# Editing a minibinder against the putative tRNA modification GTPase MnmE from Erysipelotrichaceae

Target sequence: MFENTIAAISTSLQDGAISIIRLSGDQAIEITQKIFDRNIMNAKSHTIHYGFIIDPDKNPVDEVLISIFRAPKTYTREDIVEINCHGGTFITRKILSMALSAGADLAKPGEFTQRAFYHGRIDLSQAEAVQDMIEASNNTAATMAIHGIKGSVKKITPTFD

Starting binder: SDSMSPKDIIEKLREKLKKARKKNPNADLEVDLSDFSGFSSEFLERLMEEVEKMGGKIDPEVKLLAKIIVIQVRREQQ

This is the structural model for those sequences.
């Protein structure tokens, strides 16, 4: 069991226009609640909620849709929150920064997959395949451009269920 | 036909969002993904086709909501 809640910027499988901040961990909903203008503390699993990300001065940062997934039926087997926004790179990074300031830790490369493996969501062969791709990217100066080539990212991402 | 079309779904989502935007404290938008679990993969494809065809005519947040529903329902059907 991991004590910390992690956050990272993610993209959907078909997303050229959708930015997603994903949180995973026991505090995923609590951390998101600190920066969201609607009450989600008792939200049911597999629900979507509309509202605004708000900064400490109560100013709206972006109009978002929040997806709530409660353990154990999640990719990591932990609580997961996905913050879906239209914002460009600056706004998306700002929302990630706000989640980190609210108590999340920045996810390490492959950490969502690592947690999925630890909790029995995926087998060792799947986890090793994802880890090998991450290490190759780190070791070769191979950039996101190589991993962004059509099909390659899809091949290394394990499917749910 | 008596079943809902993709346009009917989009209109329902639009109305939910309109209510939520009026800042009514009792009108929070909540979409339960289980309400969409009975839709076939083929219907979800038609829904996405309709969203894309509407282009700039559709509110961007309604478009986002429909996309999230489709993505998440497909994940649950795997």
């Amino acid at each position: 069991m991991f004590e910390n809640t992690i956050a990272a910027i993610s993209t959907s499988l078909q997303d050229g226009a959708i930015s997603i901040i994903r949180l995973s961990g026991d505090q995923a909903i609590e951390i998101t609640q600190k920066i969201f203008d609607r009450n989600i503390m008792n939200a049911k699993s597999h629900t979507i909620h509309y509202g605004f990300i708000i900064d400490p001065d109560k100013n709206p940062v972006d109009e978002v849709l929040i997806s709530i997934f409660r353990a154990p039926k999640t990719y990591t087997r932990e609580d997961i929150v996905e913050i879906n926004c239209h914002g460009g790179t600056f706004i998306t990074r700002k929302i990630l920064s706000m989640a980190l300031s609210a108590g999340a830790d920045l996810a390490k490369p492959g950490e969502f997959t690592q947690r999925a493996f630890y909790h029995g969501r995926i087998d060792l062969s799947q986890a090793e395949a994802v880890q090998d791709m991450i290490e190759a990217s780190n070791n070769t100066a191979a950039t996101m451009a190589i991993h962004g080539i059509k099909g390659s990212v899809k091949k290394i991402t394990p499917t749910f269920d | 036909s008596d079943s809902m079309s993709p346009k009917d779904i989009i209109e329902k989502l639009r109305e939910k969002l309109k209510k939520a935007r009026k800042k009514n404290p009792n009108a929070d938008l909540e979409v339960d993904l289980s309400d969409f679990s009975g839709f076939s993969s083929e219907f979800l494809e038609r829904l996405m086709e309709e969203v894309e065809k509407m282009g700039g005519k559709i509110d961007p947040e309604v478009k986002l909501l429909a996309k999230i529903i489709v993505i998440q329902v497909r994940r649950e059907q795997q």

All structures and binding outcomes here are computed predictions, not laboratory measurements.

## Glu61Asn, Arg74Gly and Arg75Lys

Problem: The parent sequence, meaning the best binder so far, is the starting design. In its third helix, Glu61 packs against target Tyr50, Glu63 and Leu65 and hydrogen-bonds to His86. Binder Arg74 grazes target Gln14, and Arg75 forms a salt bridge with target Glu82. Would one anticipate a drop in predicted binding with Glu61Asn, Arg74Gly and Arg75Lys?

Solution: Yes, weaker binding is predicted. Asn61 hydrogen-bonds to target Glu63 and His86 but loses the packing, while Gly74 and Lys75 make no steady contact. Any of these losses could matter.

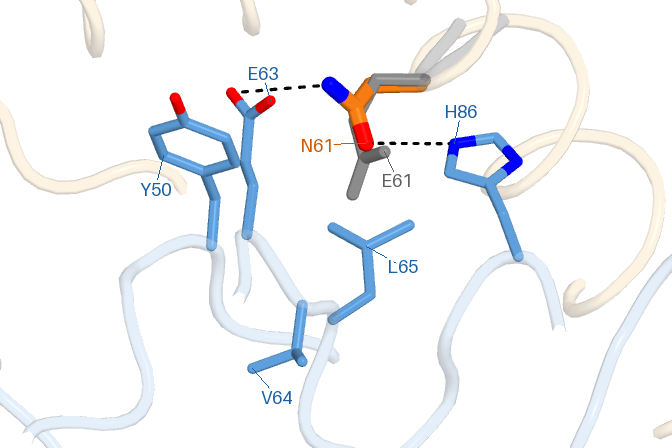
Glu61Asn near target Tyr50, Glu63, Leu65 and His86, with the old side chain gray, the new one orange and target residues blue. Each close-up shows one of several predicted models, with close polar atoms joined by dashes; the text counts only contacts that most of the models share.

## Asp28Gln and Glu61Asp

Problem: Binder Asp28, in a loop, pairs with target Arg38, and Glu61 lies across target Tyr50, Glu63 and Leu65. Do Asp28Gln and Glu61Asp push predicted affinity up or down?

Solution: Far down, in the prediction. Gln28 touches target Arg38 without a salt bridge. The shorter Asp61 gives up packing yet remains near the like charge of target Glu63, probably a poor trade.

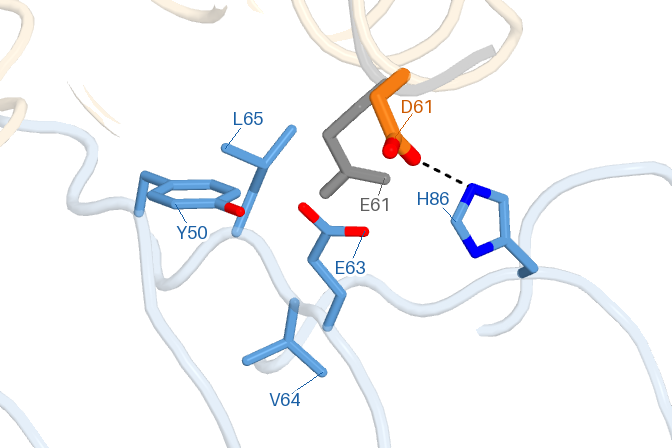
Glu61Asp beside target Glu63, Leu65 and His86.

## Glu30Arg and Arg75Ile

Problem: Glu30, on the binder's strand, rests against target Thr47 and His49. Binder Arg75 pairs with target Glu82, close to Arg22. Is the variant with Glu30Arg and Arg75Ile predicted to hold on more tightly?

Solution: Seemingly not; its predicted grip loosens greatly. No reliable binding arrangement emerges, so new contacts cannot be read. Isoleucine cannot form the salt bridge, but the charge reversal at position 30 may also contribute.

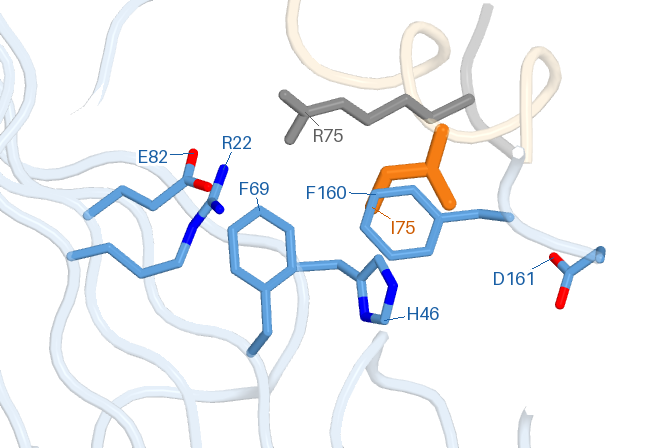
Arg75Ile near target Arg22 and Glu82, with the variant overlaid on the parent's pose.

## Ile10Val and Glu30Val

Problem: Ile10, in the binder's first helix, has no steady target contact, while Glu30 touches target Thr47 and His49. What is your verdict on Ile10Val with Glu30Val: help, hindrance or neither?

Solution: A predicted help, and this variant becomes the parent sequence. Val10 stays off the target, Val30 keeps the same partners, and binder Arg75 gains a hydrogen bond to target Ser12. Branched valine favors strands and may steady this one against the target's, though neither edit is tested alone.

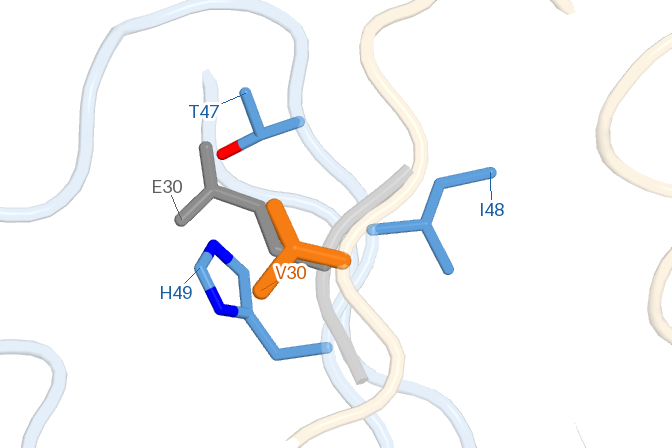
Glu30Val beside target Thr47, Ile48 and His49.

## Leu29Phe and Glu61Trp

Problem: Binder loop residue Leu29 packs on target Tyr50 and shares a backbone hydrogen bond with it. Binder Glu61 contacts target Glu63, Leu65 and His86. Is the variant with Leu29Phe and Glu61Trp an upgrade or a downgrade?

Solution: Neither; the prediction is a sideways move, and the parent stays. Trp61 covers target Glu63, Val64, Leu65 and His86, while Phe29 leaves target Tyr50 for Thr47 and His49. Gains and losses may cancel.

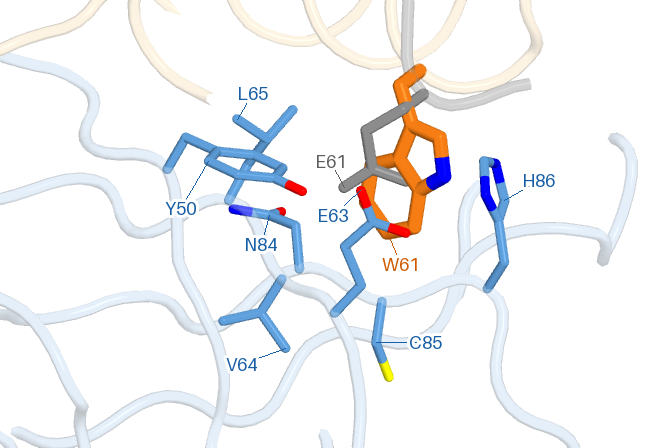
Glu61Trp near target Glu63, Val64, Leu65 and His86.

## Asn26Gly, Ala27Gly and Ile71Met

Problem: In the binder's loop, Asn26 has no steady contact and Ala27 only brushes target Arg38. Ile71, in the third helix, also lacks a partner. Is weaker binding predicted for Asn26Gly, Ala27Gly and Ile71Met?

Solution: Yes, much weaker binding is predicted, and the binder finds no dependable placement. Lost contacts hardly explain this. Two adjacent glycines may make the loop before the strand too flexible.

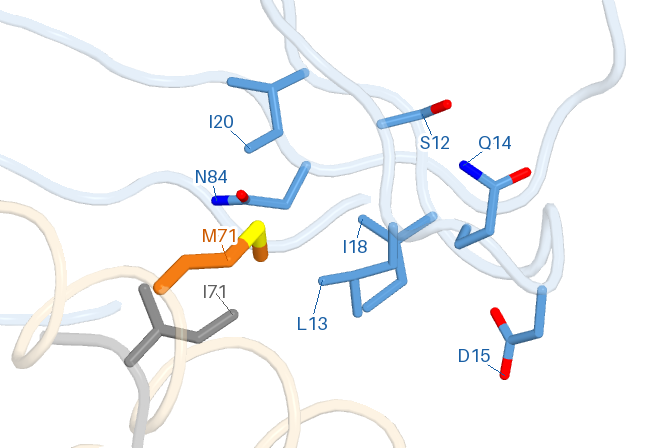
Ile71Met near target Leu13, Ile18 and Ile20.

## Ile71His and Arg75His

Problem: Binder Ile71 has no steady partner, whereas Arg75 bonds with target Ser12 and Glu82. In your opinion, do Ile71His and Arg75His raise or lower the modelled affinity?

Solution: They lower the predicted affinity. His71 reaches target Leu13, but His75 loses its contacts, and binder Glu76 loses a hydrogen bond to target His46. All three replacements of Arg75 appear in poorer variants, suggesting that its long, charged side chain matters.

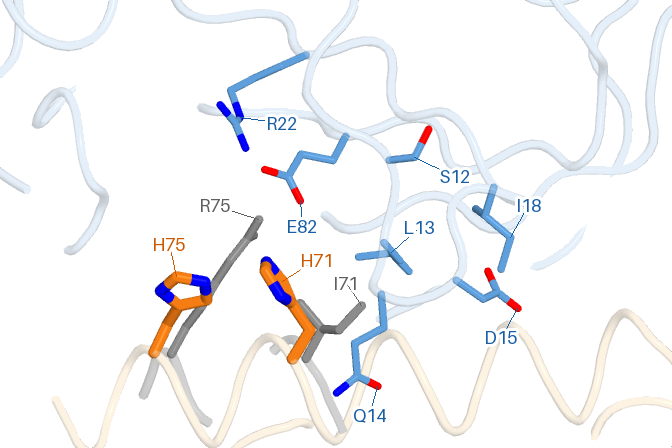
Arg75His and Ile71His near target Ser12, Leu13, Arg22 and Glu82.

## Leu17Met, Glu61Met and Ile71Met

Problem: Leu17, in the binder's first helix, touches target Tyr50. Binder Glu61 contacts target Leu65, His86 and the similarly charged Glu63, while Ile71 has no steady contact. Do Leu17Met, Glu61Met and Ile71Met tighten the predicted hold?

Solution: Seemingly yes, according to the model, and this variant becomes the parent sequence. Met17 keeps target Tyr50, Met61 spreads over target Tyr50, Glu63, Val64 and Leu65, and Met71 reaches target Ile20. Added nonpolar packing and relief of charge repulsion are plausible reasons, but no single edit can take the credit.

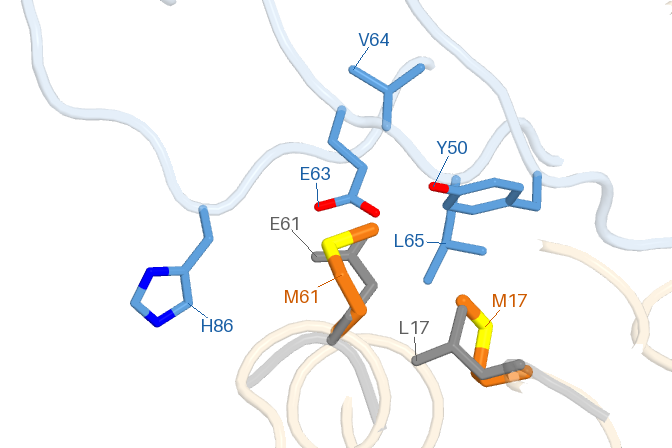
Glu61Met and Leu17Met near target Tyr50, Glu63, Val64 and Leu65.

## Lys63Glu and Ile69Val

Problem: In the binder's third helix, Lys63 has no steady contact and Ile69 just skims target Ile48. Do Lys63Glu and Ile69Val help, hinder or do neither?

Solution: Neither, as modelled, so the parent stays. Binder Glu63 remains off the target and Val69 still skims target Ile48. Both positions seem peripheral.

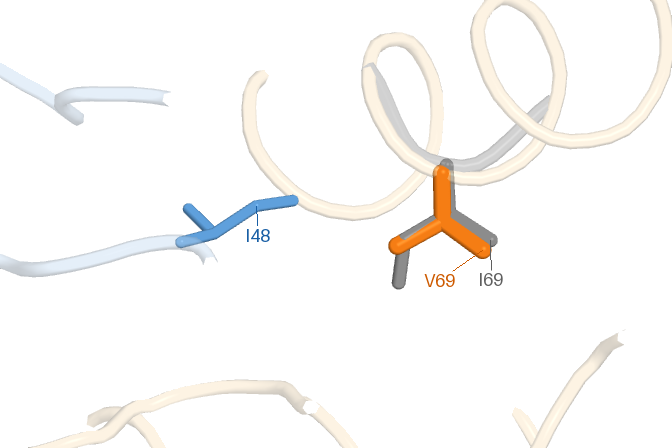
Ile69Val beside target Ile48.

## Pro60Ser, Lys63Glu and Gln72Thr

Problem: Binder Pro60 and Lys63 lack steady contacts. Further along that helix, Gln72 packs on target Phe69 and hydrogen-bonds to Glu82. Do Pro60Ser, Lys63Glu and Gln72Thr make an upgrade or a downgrade?

Solution: Neither; predicted binding holds level, and the parent stays. Ser60 grazes target His86, and Thr72 keeps target Phe69 but drops the hydrogen bond. That bond may be dispensable, or offset by new contacts from binder Asp28 to target Arg38, His49 and Tyr50.

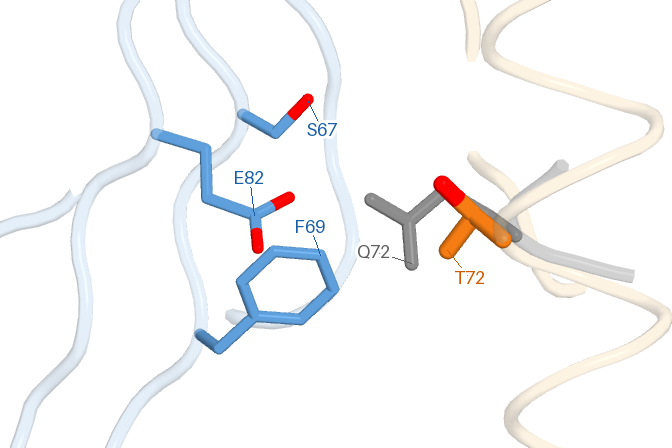
Gln72Thr near target Ser67, Phe69 and Glu82.

## Arg21His, Asn24Phe and Met71Phe

Problem: Arg21, in the binder's first helix, packs on target Tyr50 and pairs with Glu63. Binder Asn24 brushes target Arg38, and Met71 rests on target Ile20. Would one anticipate a decline in computed binding with Arg21His, Asn24Phe and Met71Phe?

Solution: Yes, far weaker binding is predicted, and the binder shifts. His21 touches target Tyr50 and Phe52 without the salt bridge, Phe24 finds target Phe160, and Phe71 leaves target Ile20. Binder Val30 loses its backbone bond to target Ile48. The rigid rings may fit the original arrangement poorly.

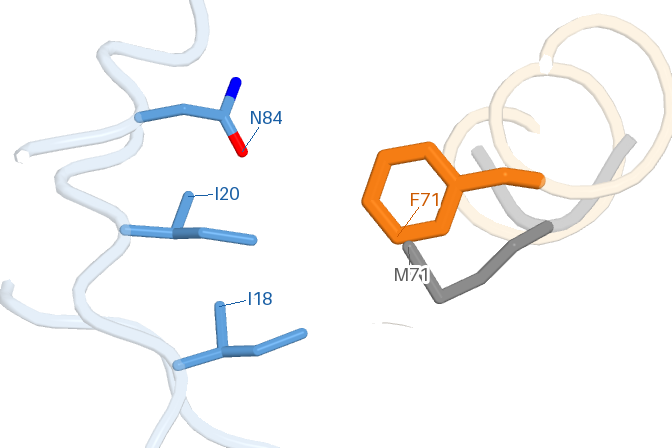
Met71Phe near target Ile18, Ile20 and Asn84, with the parent overlaid on the new pose.

## Pro25Thr and Ala27Gln

Problem: Binder Pro25 grazes target Asn39. Binder Ala27 now nestles against target Arg38, Asn39 and Ile40, with a backbone bond to Asn39. Which way do Pro25Thr and Ala27Gln move the computed affinity?

Solution: Neither direction, the prediction suggests, and the parent stays. Thr25 has no steady contact and Gln27 only brushes target Arg38, but binder Asp28 picks up target Arg38 and Tyr50. The loop apparently has alternative ways to settle.

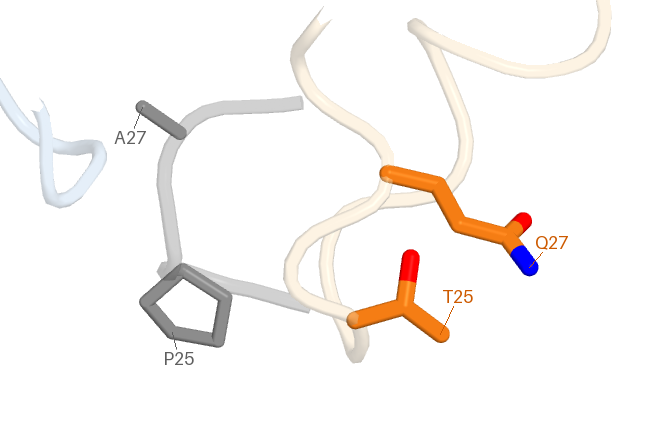
Ala27Gln and Pro25Thr, with the parent overlaid on the new pose and no target residue near enough to draw.

## Lys22Ala and Gln72Thr

Problem: Lys22, in the binder's first helix, has no steady partner, while Gln72 contacts target Phe69 and Glu82. Is the variant with Lys22Ala and Gln72Thr expected to hold on more tightly?

Solution: Seemingly not; its computed grip stays similar, and the parent remains. Ala22 stays off the target and Thr72 again keeps only target Phe69, strengthening the case that this hydrogen bond is optional.

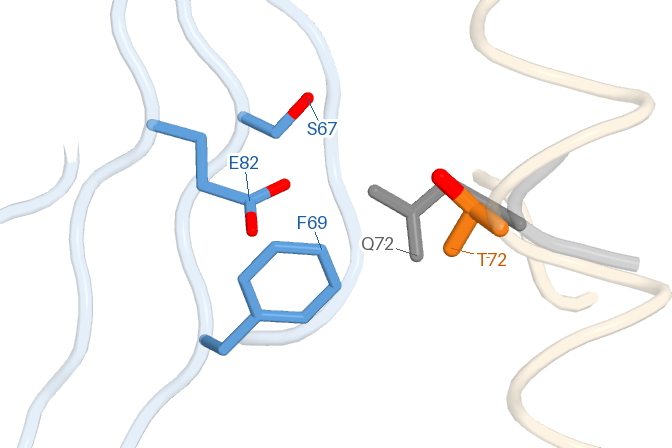
Gln72Thr beside target Phe69 and Glu82.

## Lys63Glu and Ile68Val

Problem: Binder Lys63 lacks a steady contact, but Ile68, in the same helix, sits against target Ile48, Leu65 and Asn84. How would you judge Lys63Glu with Ile68Val: help, hindrance or neither?

Solution: Neither, by prediction, so the parent stays. The smaller Val68 keeps target Leu65 and Asn84 but loses Ile48. Binder Val30 loses its backbone bond to target Ile48, while Leu29 gains one to target Tyr50 and Asp28 pairs with target Arg38, perhaps compensating.

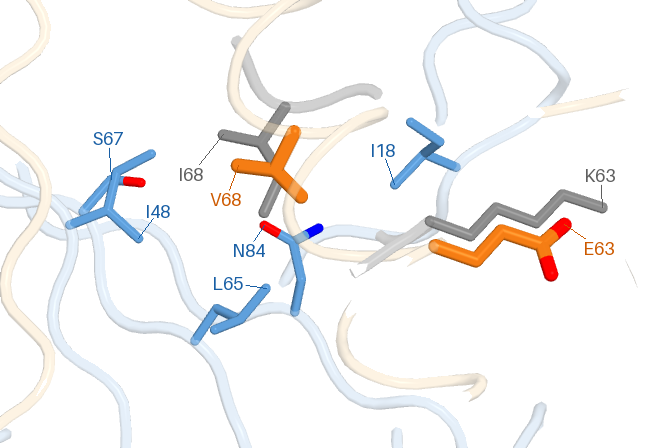
Ile68Val and Lys63Glu, with target Ile48, Leu65 and Asn84.

## Ala27Glu, Met61His and Met71Ala

Problem: Binder Ala27 touches target Arg38, Asn39 and Ile40. Binder Met61 covers target Tyr50, Glu63, Val64 and Leu65, and Met71 meets target Ile20. Do Ala27Glu, Met61His and Met71Ala amount to an upgrade or a downgrade?

Solution: A predicted downgrade. Glu27 just grazes target Arg38, His61 contacts only target Glu63, and Ala71 has no steady partner. Losing the packing of both methionines is a likely cause, though the loop and strand contacts also rearrange.

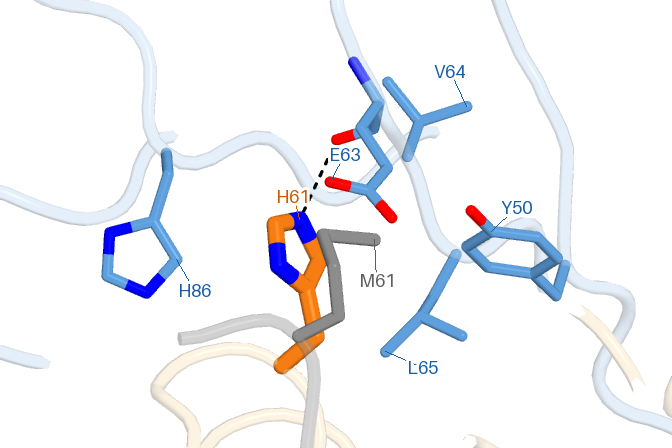
Met61His near target Tyr50, Glu63, Val64 and Leu65.

## Arg21Tyr and Ala27Leu

Problem: Binder Arg21 contacts target Tyr50 and Glu63, and Ala27 lies against target Arg38, Asn39 and Ile40. Is weaker binding predicted for Arg21Tyr and Ala27Leu?

Solution: No, comparable binding is expected, and the parent stays. Tyr21 keeps target Tyr50 without the salt bridge, which therefore seems inessential. Leu27 largely withdraws, while binder Asp28 gains contacts with target Arg38, His49 and Tyr50.

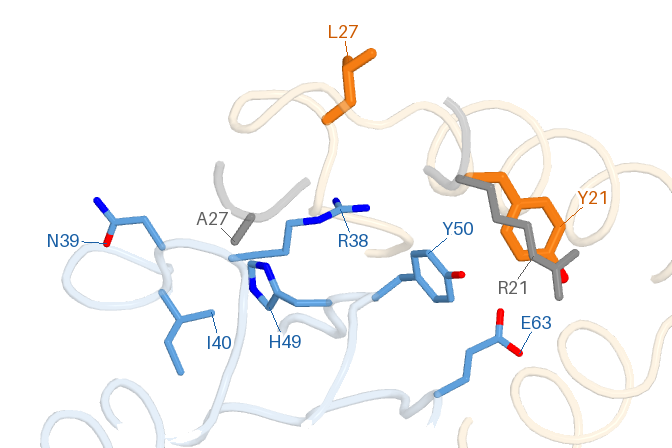
Arg21Tyr and Ala27Leu near target Arg38, Asn39, Tyr50 and Glu63.

## Ala20Gly and Asp28Asn

Problem: Ala20, in the binder's first helix, packs on target Tyr50, while Asp28 lightly touches target Arg38, Ile48, His49 and Tyr50. Do you think Ala20Gly and Asp28Asn send predicted affinity up or down?

Solution: Neither way, in the model, so the parent stays. Gly20 makes a backbone hydrogen bond to target Arg38, and Asn28 bonds to the backbone of target Asn39. These may balance the lost packing.

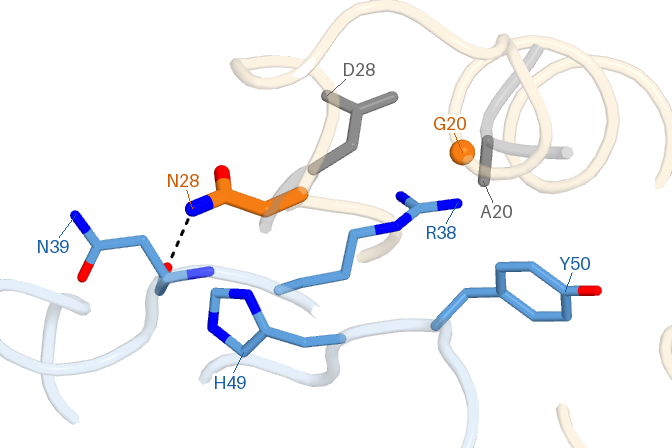
Asp28Asn and Ala20Gly near target Arg38, Asn39, His49 and Tyr50.

## The resulting design

The best design carries Ile10Val, Leu17Met, Glu30Val, Glu61Met and Ile71Met. It is predicted to bind better than the starting binder, through a confidently modelled interface.

Final binder: SDSMSPKDIVEKLREKMKKARKKNPNADLVVDLSDFSGFSSEFLERLMEEVEKMGGKIDPMVKLLAKIIVMQVRREQQ

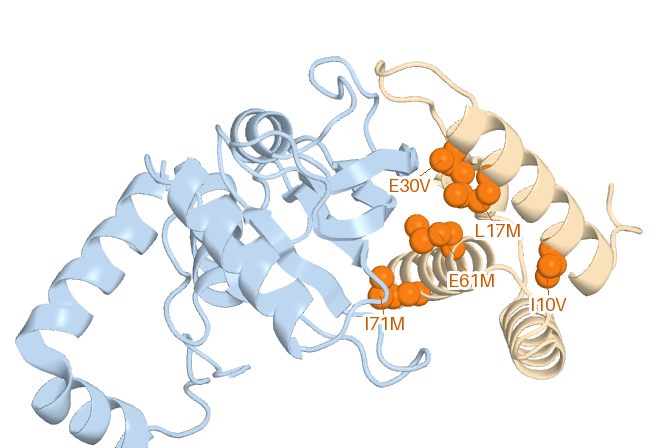
The whole final complex, with the target pale blue, the binder pale orange and the changed side chains as orange spheres.

## What this target wants

The predictions favor a binder strand at positions 30 to 33 that pairs with the backbone of target His46 and Ile48, with valine suiting position 30. Alongside it, binder Met17, Ala20 and Arg21 cover target Tyr50.

On the third helix, they favor nonpolar side chains at 61, 64, 65 and 68 over the patch around target Ile48 and Leu65. Flexible methionine appears to suit both 61 and 71, the latter reaching target Ile20, and arginine is preferred at 75 opposite target Glu82. Binder positions 22, 63, 69 and 72 tolerate the edits tried.

They argue against Asn, Asp or His at 61, replacing Arg75, consecutive glycines at 26 and 27, and the combination of rings at 21, 24 and 71. Because every variant combines edits, these preferences remain inferences.